The target is a hemerythrin domain-containing protein from an unclassified Sphingomonas.

Target sequence: MSHHSLERLIGDHRRIVALATALADAAVDPHQRPHQLRDAVDGLLEAVIPHLANGDRDIYPRLLACNDDPDARAAHDAIRRFEGAAVDWLGYGAHWHEEAIMRDRAGFAEATAQLIDQLHARMRSENELLYPLALQASAIRLRA

Starting minibinder sequence: MKTIEQLEKEIRETADEQKGIRETGRMYEASGASEGEKRNARRFLKKELEKLADRWEELALQL

Here is the predicted structure of the unmutated complex.
């Protein structure tokens, strides 16, 4: 049941930040070829999709089920703001195949920046509110 | 270098501090303070939550 750990979740955050920063830089670098950009997209998706799915499936429903805690409303609001993020990342990955990047480099860079900004906002909220609440509610454990 | 036991204690203390900041914010919102005072409190408390989030991450990376 509680196989999610703060240790792993924060490790995910650091890996995702590194991959997202590299992709954001690559997306505006004219020397990067479409296949290199797609490889970077693939690497980020492999880290992001499972991380978002773990939160959406295994952590956030437990926070949403907490009705007696004054912090429950703040958690509900934050989770609602992130609704659809995993779907957005999947759609991004499905749309921006190598040829799509080649045909619309500027659109790719804009879409990439927008999703990365949303991802940073989610990770900030997780450190400020959602993971501390999850730990206090025993929805996650400290270490695996 | 901190032990795992000490890291857990500090991580849980950080979560308690974050909870206290949110409680303080709710007290201000429910008070008779002016809208300007409430806005200033929100801004100040948000900065405190950001500092605690940084501390939270720093501690968790040591696990």
């Amino acid at each position: 049941m509680s196989h999610h750990s703060l240790e792993r979740l924060i490790g995910d955050h650091r890996r995702i930040v590194a991959l997202a920063t590299a992709l954001a830089d690559a997306a505006v670098d004219p020397h990067q070829r479409p296949h290199q950009l797609r490889d970077a997209v693939d690497g980020l998706l492999e880290a992001v999709i499972p991380h978002l799915a773990n939160g959406d499936r295994d952590i956030y429903p437990r926070l949403l089920a907490c009705n007696d805690d004054p912090d429950a409303r703040a958690a509900h609001d934050a989770i609602r703001r992130f609704e659809g993020a995993a779907v957005d990342w999947l759609g991004y990955g499905a749309h921006w195949h190598e040829e799509a990047i080649m045909r619309d480099r500027a659109g790719f860079a804009e879409a990439t920046a927008q999703l990365i900004d949303q991802l940073h906002a989610r990770m900030r909220s997780e450190n400020e509110l959602l993971y501390p609440l999850a730990l206090q509610a025993s929805a996650i454990r400290l270490r695996a | 270098m901190k032990t795992i036991e000490q890291l857990e204690k500090e991580i849980r203390e950080t979560a308690d501090e974050q909870k206290g900041i949110r409680e303080t914010g709710r007290m201000y919102e429910a008070s008779g303070a002016s809208e300007g005072e409430k806005r200033n409190a929100r801004r100040f408390l948000k900065k405190e939550l950001e500092k605690l989030a940084d501390r939270w991450e720093e501690l968790a990376l040591q696990l």

All structures and binding outcomes here are computer predictions, not measurements.

## Round 1

The starting binder, the first reference, receives p.Leu49Tyr + p.Glu57Asn and is predicted to bind far worse. In the reference, Leu49 grazes target Glu128 and Glu57 forms a salt bridge with target Arg14, which neutral asparagine cannot make. The variant has no reliable placement, so its contacts cannot explain the loss.

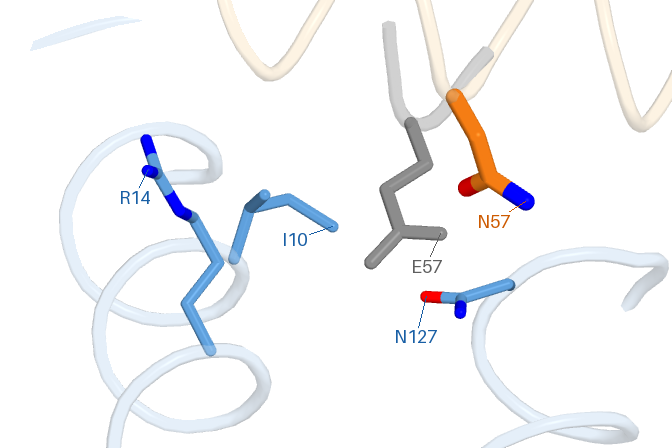
Binder p.Glu57Asn is shown with the old side chain gray, the new one orange, and target Ile10, Arg14 and Asn127 blue. Dashes in these pictures mark polar contacts in a single prediction; some don't hold up in repeat predictions, and the text doesn't count them.

## Round 2

With p.Glu50His + p.Glu57Tyr, predicted binding is about unchanged, and the reference stays. His50 removes a negative charge near target Glu128, while Tyr57 trades the bridge to target Arg14 for packing against target Ile10 and Asn127. The effects may cancel, or both may be small.

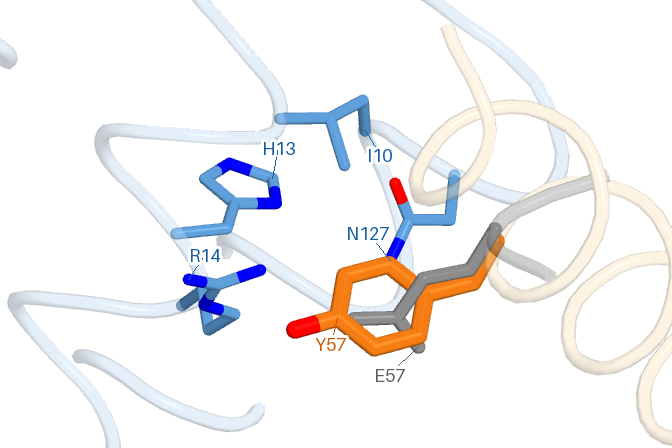
Binder p.Glu57Tyr appears with target Ile10, His13, Arg14 and Asn127.

## Round 3

The pair p.Ile4Gln + p.Arg26Val is computed to be unfavorable. Gln4 still lies against target Arg143, but short, neutral Val26 gives up the salt bridge to target Asp71 and scarcely reaches neighboring Pro70. The missing charge pair is a plausible cause.

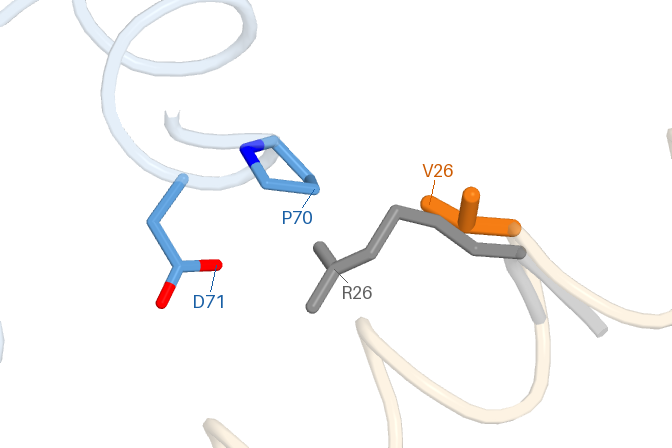
Binder p.Arg26Val appears with target Pro70 and Asp71.

## Round 4

Predicted binding is much worse with p.Arg26Phe + p.Ala60Leu. Phe26 keeps contact with target Pro70 but cannot pair with target Asp71. Leu60 meets target Leu6 and Ile10, as alanine does, and its extra bulk may be hard to accommodate. Either replacement could be responsible.

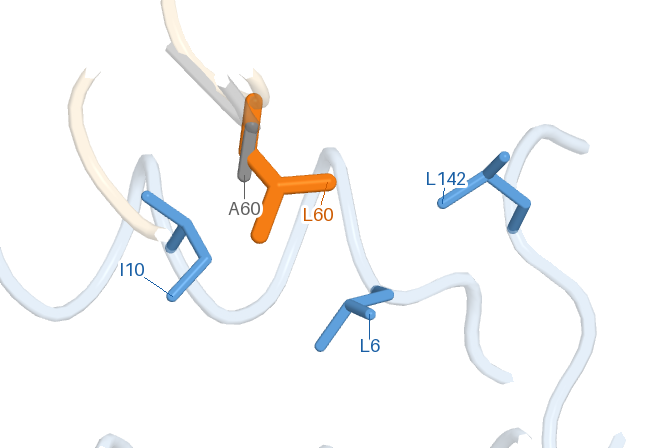
Binder p.Ala60Leu appears with target Leu6, Ile10 and Leu142.

## Round 5

A variant carrying p.Ala15Ser + p.Glu50Ala is predicted to bind worse. Ala15 rests against target Pro132 and Gln136, with a backbone hydrogen bond to the latter, whereas Ser15 only brushes the proline. A polar hydroxyl may suit this spot poorly, outweighing any relief from removing Glu50's charge near target Glu128.

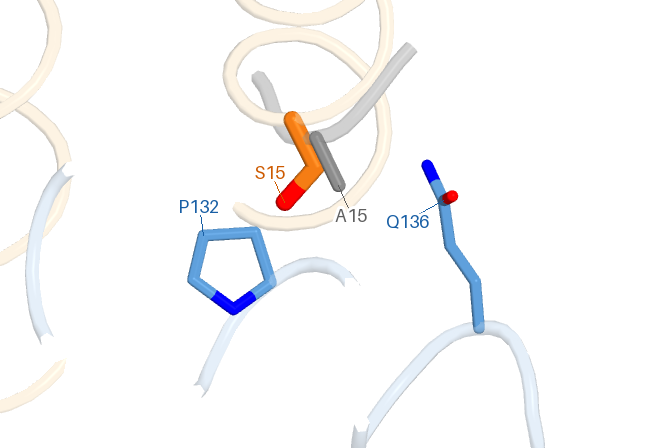
Binder p.Ala15Ser appears with target Pro132 and Gln136.

## Round 6

Together, p.Ile4Val + p.Arg26Gln are computed to be strongly unfavorable. Val4 and Gln26 retain contact with target Arg143 and Pro70, respectively, but the bridge from position 26 to target Asp71 disappears. Three different neutral residues here now accompany losses, suggesting that the charge matters, although none is tested alone.

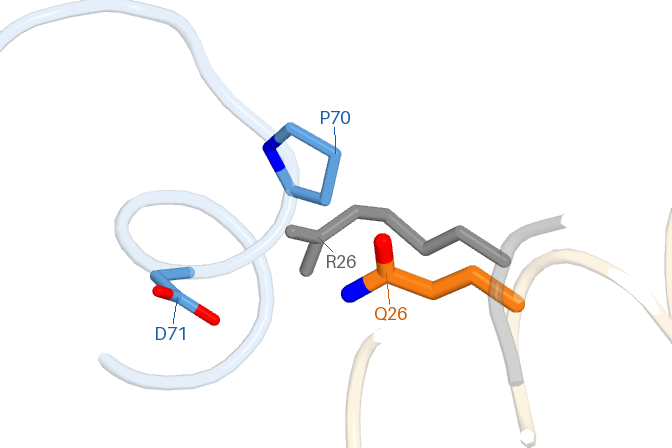
Binder p.Arg26Gln appears with target Pro70 and Asp71.

## Round 7

After p.Glu8Asp + p.Lys19Asn, the design is predicted to bind far worse. In the reference, Glu8 leans on target Leu142 and Lys19 bridges target Asp69 and Asp71. Both replacements shorten the side chain, and asparagine removes a complementary charge. These are only possible causes, since the variant yields no dependable complex.

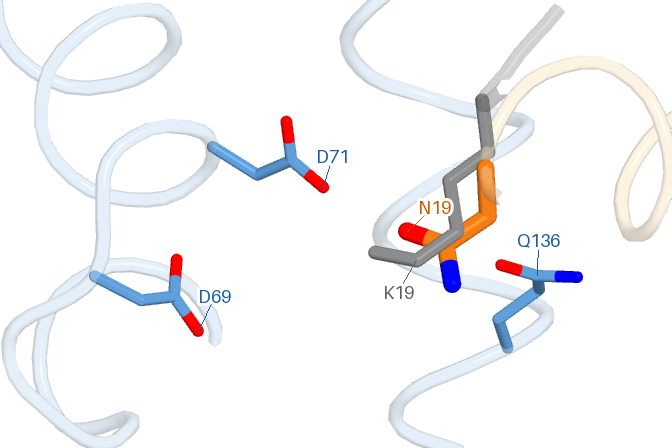
Binder p.Lys19Asn appears with target Asp69, Asp71 and Gln136.

## Round 8

The combination p.Ala53Ser + p.Glu57Met is computed to be highly unfavorable. Ala53 fits against target Asn127 and Glu128, while serine touches only Glu128. Met57 exchanges the bridge to target Arg14 for contact with target Ile10. Round 2 tolerates losing that bridge, so suspicion falls on serine, though methionine is not cleared.

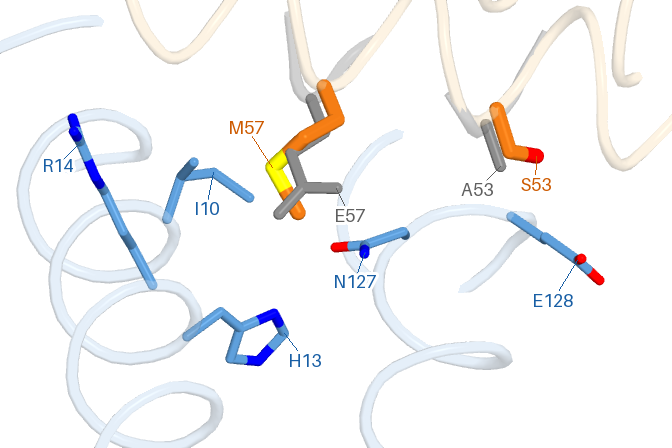
Binder p.Ala53Ser + p.Glu57Met appears with target Ile10, Arg14, Asn127 and Glu128.

## Round 9

With p.Lys46Gln + p.Glu50Asp, the design is predicted to bind better and becomes the reference. Lys46 hardly reaches target Glu128, but Gln46 hydrogen-bonds to it. Asp50 remains near that same acid, yet gains packing and a salt bridge with target Arg124. The shorter side chain seems to position its carboxylate better, though either replacement may supply the gain.

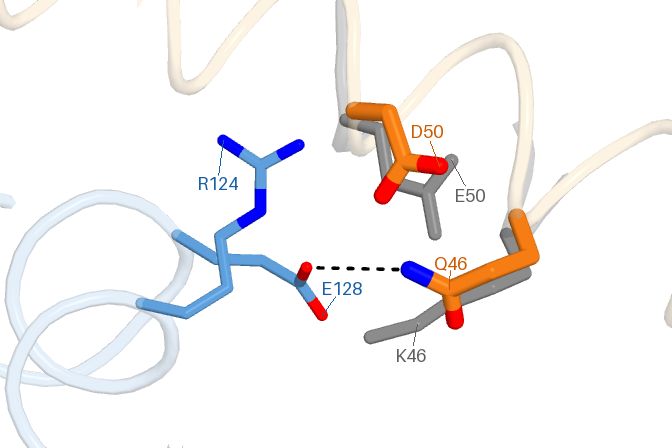
Binder p.Lys46Gln + p.Glu50Asp appears with target Arg124 and Glu128.

## Round 10

Adding p.Ile4Asp + p.Ile11Phe to the new reference is computed to be very unfavorable. Asp4 gains a salt bridge to target Arg143, and Phe11 adds target Leu135 to isoleucine's partners, Leu6 and Leu142. However, binder Gln18 and Gln46 lose their hydrogen bonds to target Glu128. The larger ring may shift the binder, buying local contacts at the expense of distant ones.

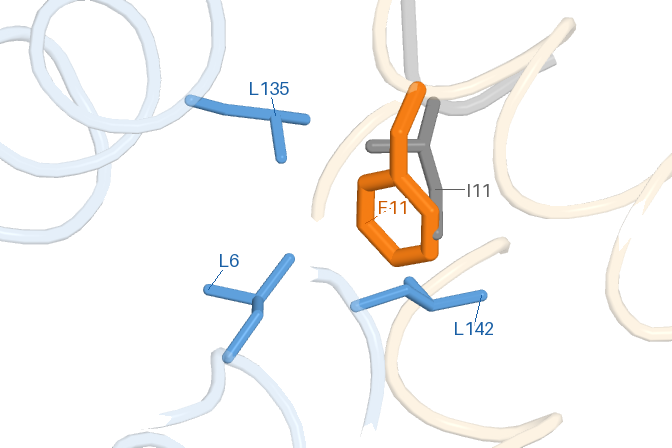
Binder p.Ile11Phe appears with target Leu6, Leu135 and Leu142.

## Round 11

The variant p.Ile4Asp + p.Gln46His is predicted to bind worse. Asp4 replaces packing against target Arg143 with a salt bridge, while His46 loses the hydrogen bond to target Glu128 and finds no lasting partner. The new charge pair apparently fails to repay what is lost.

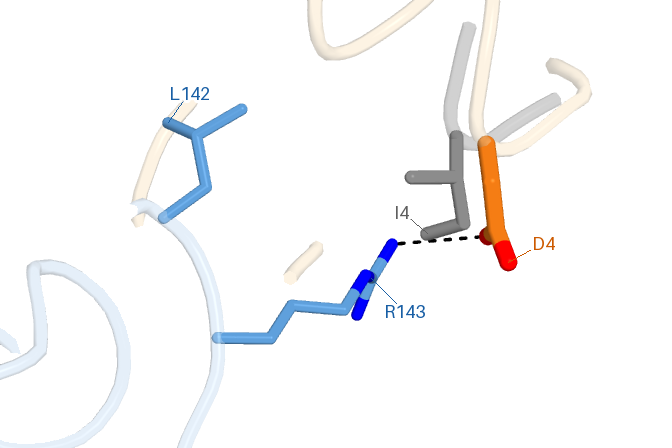
Binder p.Ile4Asp appears with target Leu142 and Arg143.

## Round 12

Predicted binding becomes far worse with p.Ala15Leu + p.Asp54Gln. In the reference, Ala15 sits against target Pro132 and Gln136, and Asp54 pairs with target Arg124. Leucine may be too large, and glutamine lacks the charge, but without a trustworthy placement neither explanation can be checked.

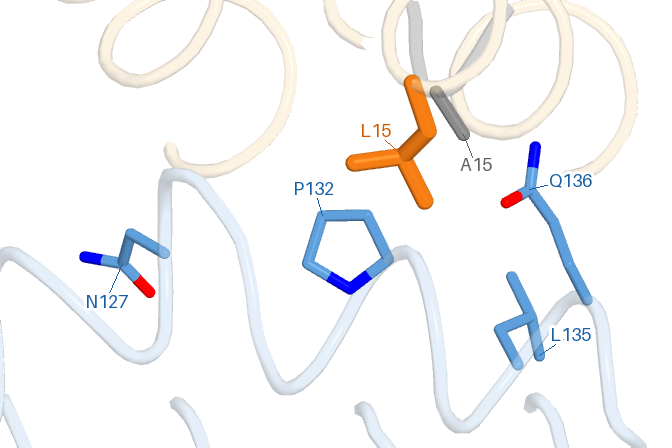
Binder p.Ala15Leu, laid onto the earlier design's pose, appears with target Asn127, Pro132, Leu135 and Gln136.

## Round 13

The replacements p.Leu49Phe + p.Asp54Glu are computed to be strongly unfavorable. Phe49 lies against target Glu128, as leucine does, but Glu54 loses the bridge to target Arg124 despite keeping its charge. This suggests that side-chain length matters at position 54, although the bulkier Phe49 may also disturb the fit.

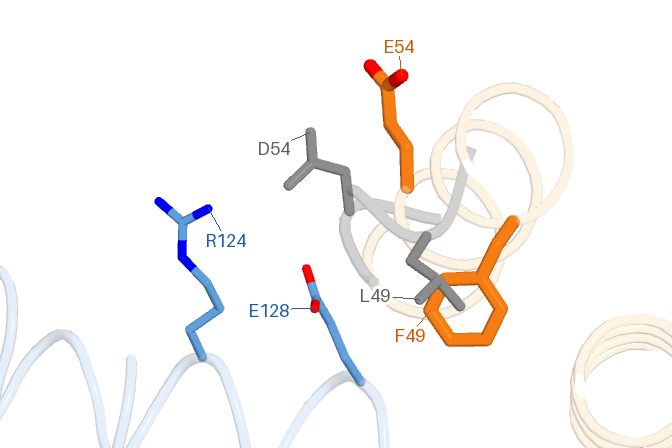
Binder p.Leu49Phe + p.Asp54Glu appears with target Arg124 and Glu128.

## Round 14

The pair p.Arg12Tyr + p.Trp56Phe is computed to be favorable and is carried into the reference. Tyr12 takes over arginine's contact with target Leu135. Phe56 keeps tryptophan's target partners: Leu6, Asn127, Tyr131, Pro132 and Leu135. The unchanged partners leave the gain unexplained; tyrosine may suit the nonpolar leucine better, or the smaller ring may fit more easily.

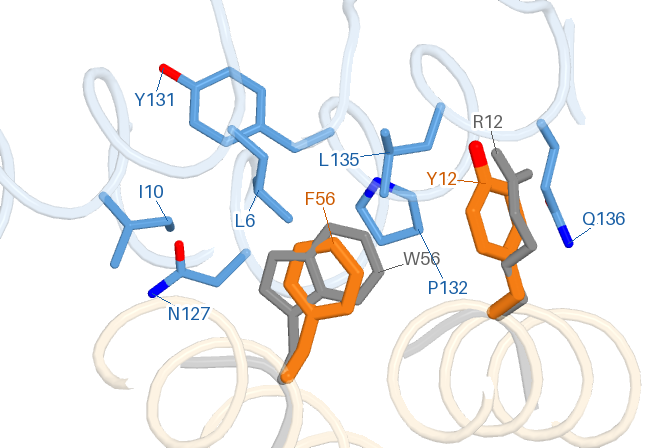
Binder p.Arg12Tyr + p.Trp56Phe appears with target Leu6, Asn127, Tyr131, Pro132 and Leu135.

## Round 15

Given p.Gln18Leu + p.Phe56Leu, the design is predicted to bind much worse. Leu18 touches target Glu128 and Pro132 but cannot reproduce glutamine's hydrogen bonds to the target backbone at Asn127 and Glu128. Leu56 retains only Pro132 from the ring's broad footprint. Both losses probably contribute.

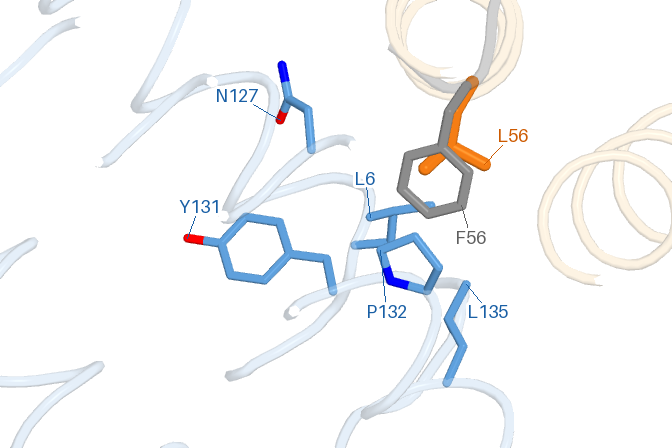
Binder p.Phe56Leu appears with target Leu6, Asn127, Tyr131, Pro132 and Leu135.

## Round 16

Predicted binding is better with p.Ala15Val + p.Glu23Met, and both enter the reference. Val15 keeps alanine's contacts with target Pro132 and Gln136, perhaps filling the space without serine's polarity or leucine's bulk. Position 23 has no persistent target contact before or after, but removing its acid could help nearby binder Lys19, which regains a bridge to target Asp69.

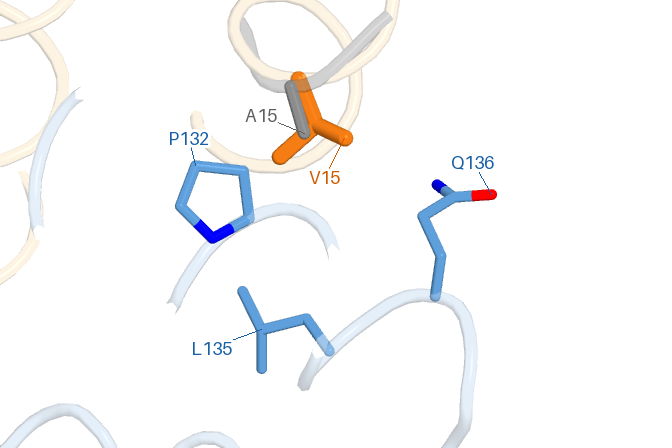
Binder p.Ala15Val appears with target Pro132, Leu135 and Gln136.

## Round 17

Introducing p.Glu8Phe + p.Gln46Ile is computed to be highly unfavorable. Phe8 loses glutamate's contact with target Leu142, and Ile46 cannot make glutamine's hydrogen bond to target Glu128. Neither finds a stable partner, and the binder sits differently, so the loss is hard to assign.

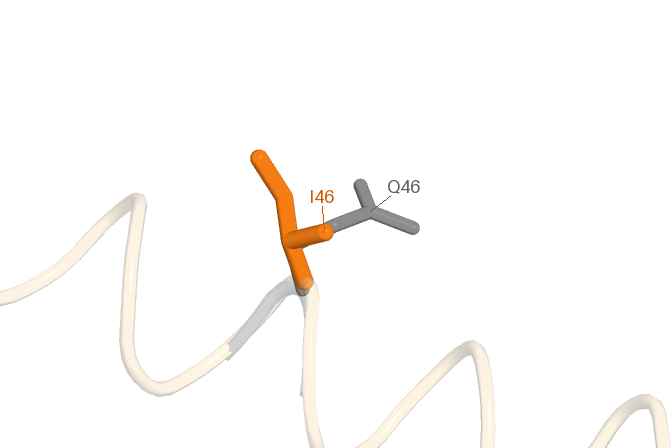
Binder p.Gln46Ile is shown with the old binder laid onto the new pose and no target residue near enough to draw.

## The resulting design

The best design comes from round 16 and is predicted to bind far better than the start, with a confidently modelled interface. It carries p.Arg12Tyr + p.Ala15Val + p.Glu23Met + p.Lys46Gln + p.Glu50Asp + p.Trp56Phe.

Final sequence: MKTIEQLEKEIYETVDEQKGIRMTGRMYEASGASEGEKRNARRFLQKELDKLADRFEELALQL

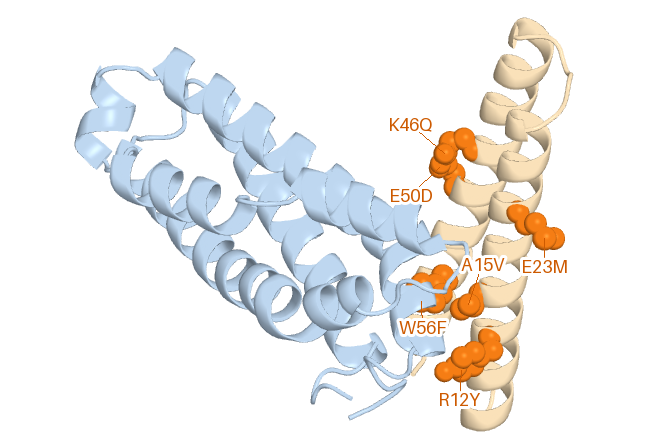
The final complex shows the target in pale blue, the binder in pale orange, and side chains changed from the start as orange spheres.

Because replacements come in pairs, individual preferences remain inferences. Against the target's nonpolar surface of Leu6, Ile10, Pro132, Leu135 and Leu142, the predictions favor well-sized binder side chains: aromatic Phe56 and Tyr12, branched Ile11 and Val15, and small Ala60. Beside target Asn127 and Glu128, they favor compact Ala53 and hydrogen-bonding glutamines at binder positions 18 and 46.

They also favor complementary charge, with binder Lys19, Arg22 and Arg26 facing the target's Asp69 and Asp71 patch, and short acids at 50 and 54 facing target Arg124. They disfavor neutralizing positions 19 or 26, placing serine at 15 or 53, losing the ring at 56, and adding bulk as phenylalanine at 11, an aromatic at 49, or leucine at 15 or 60.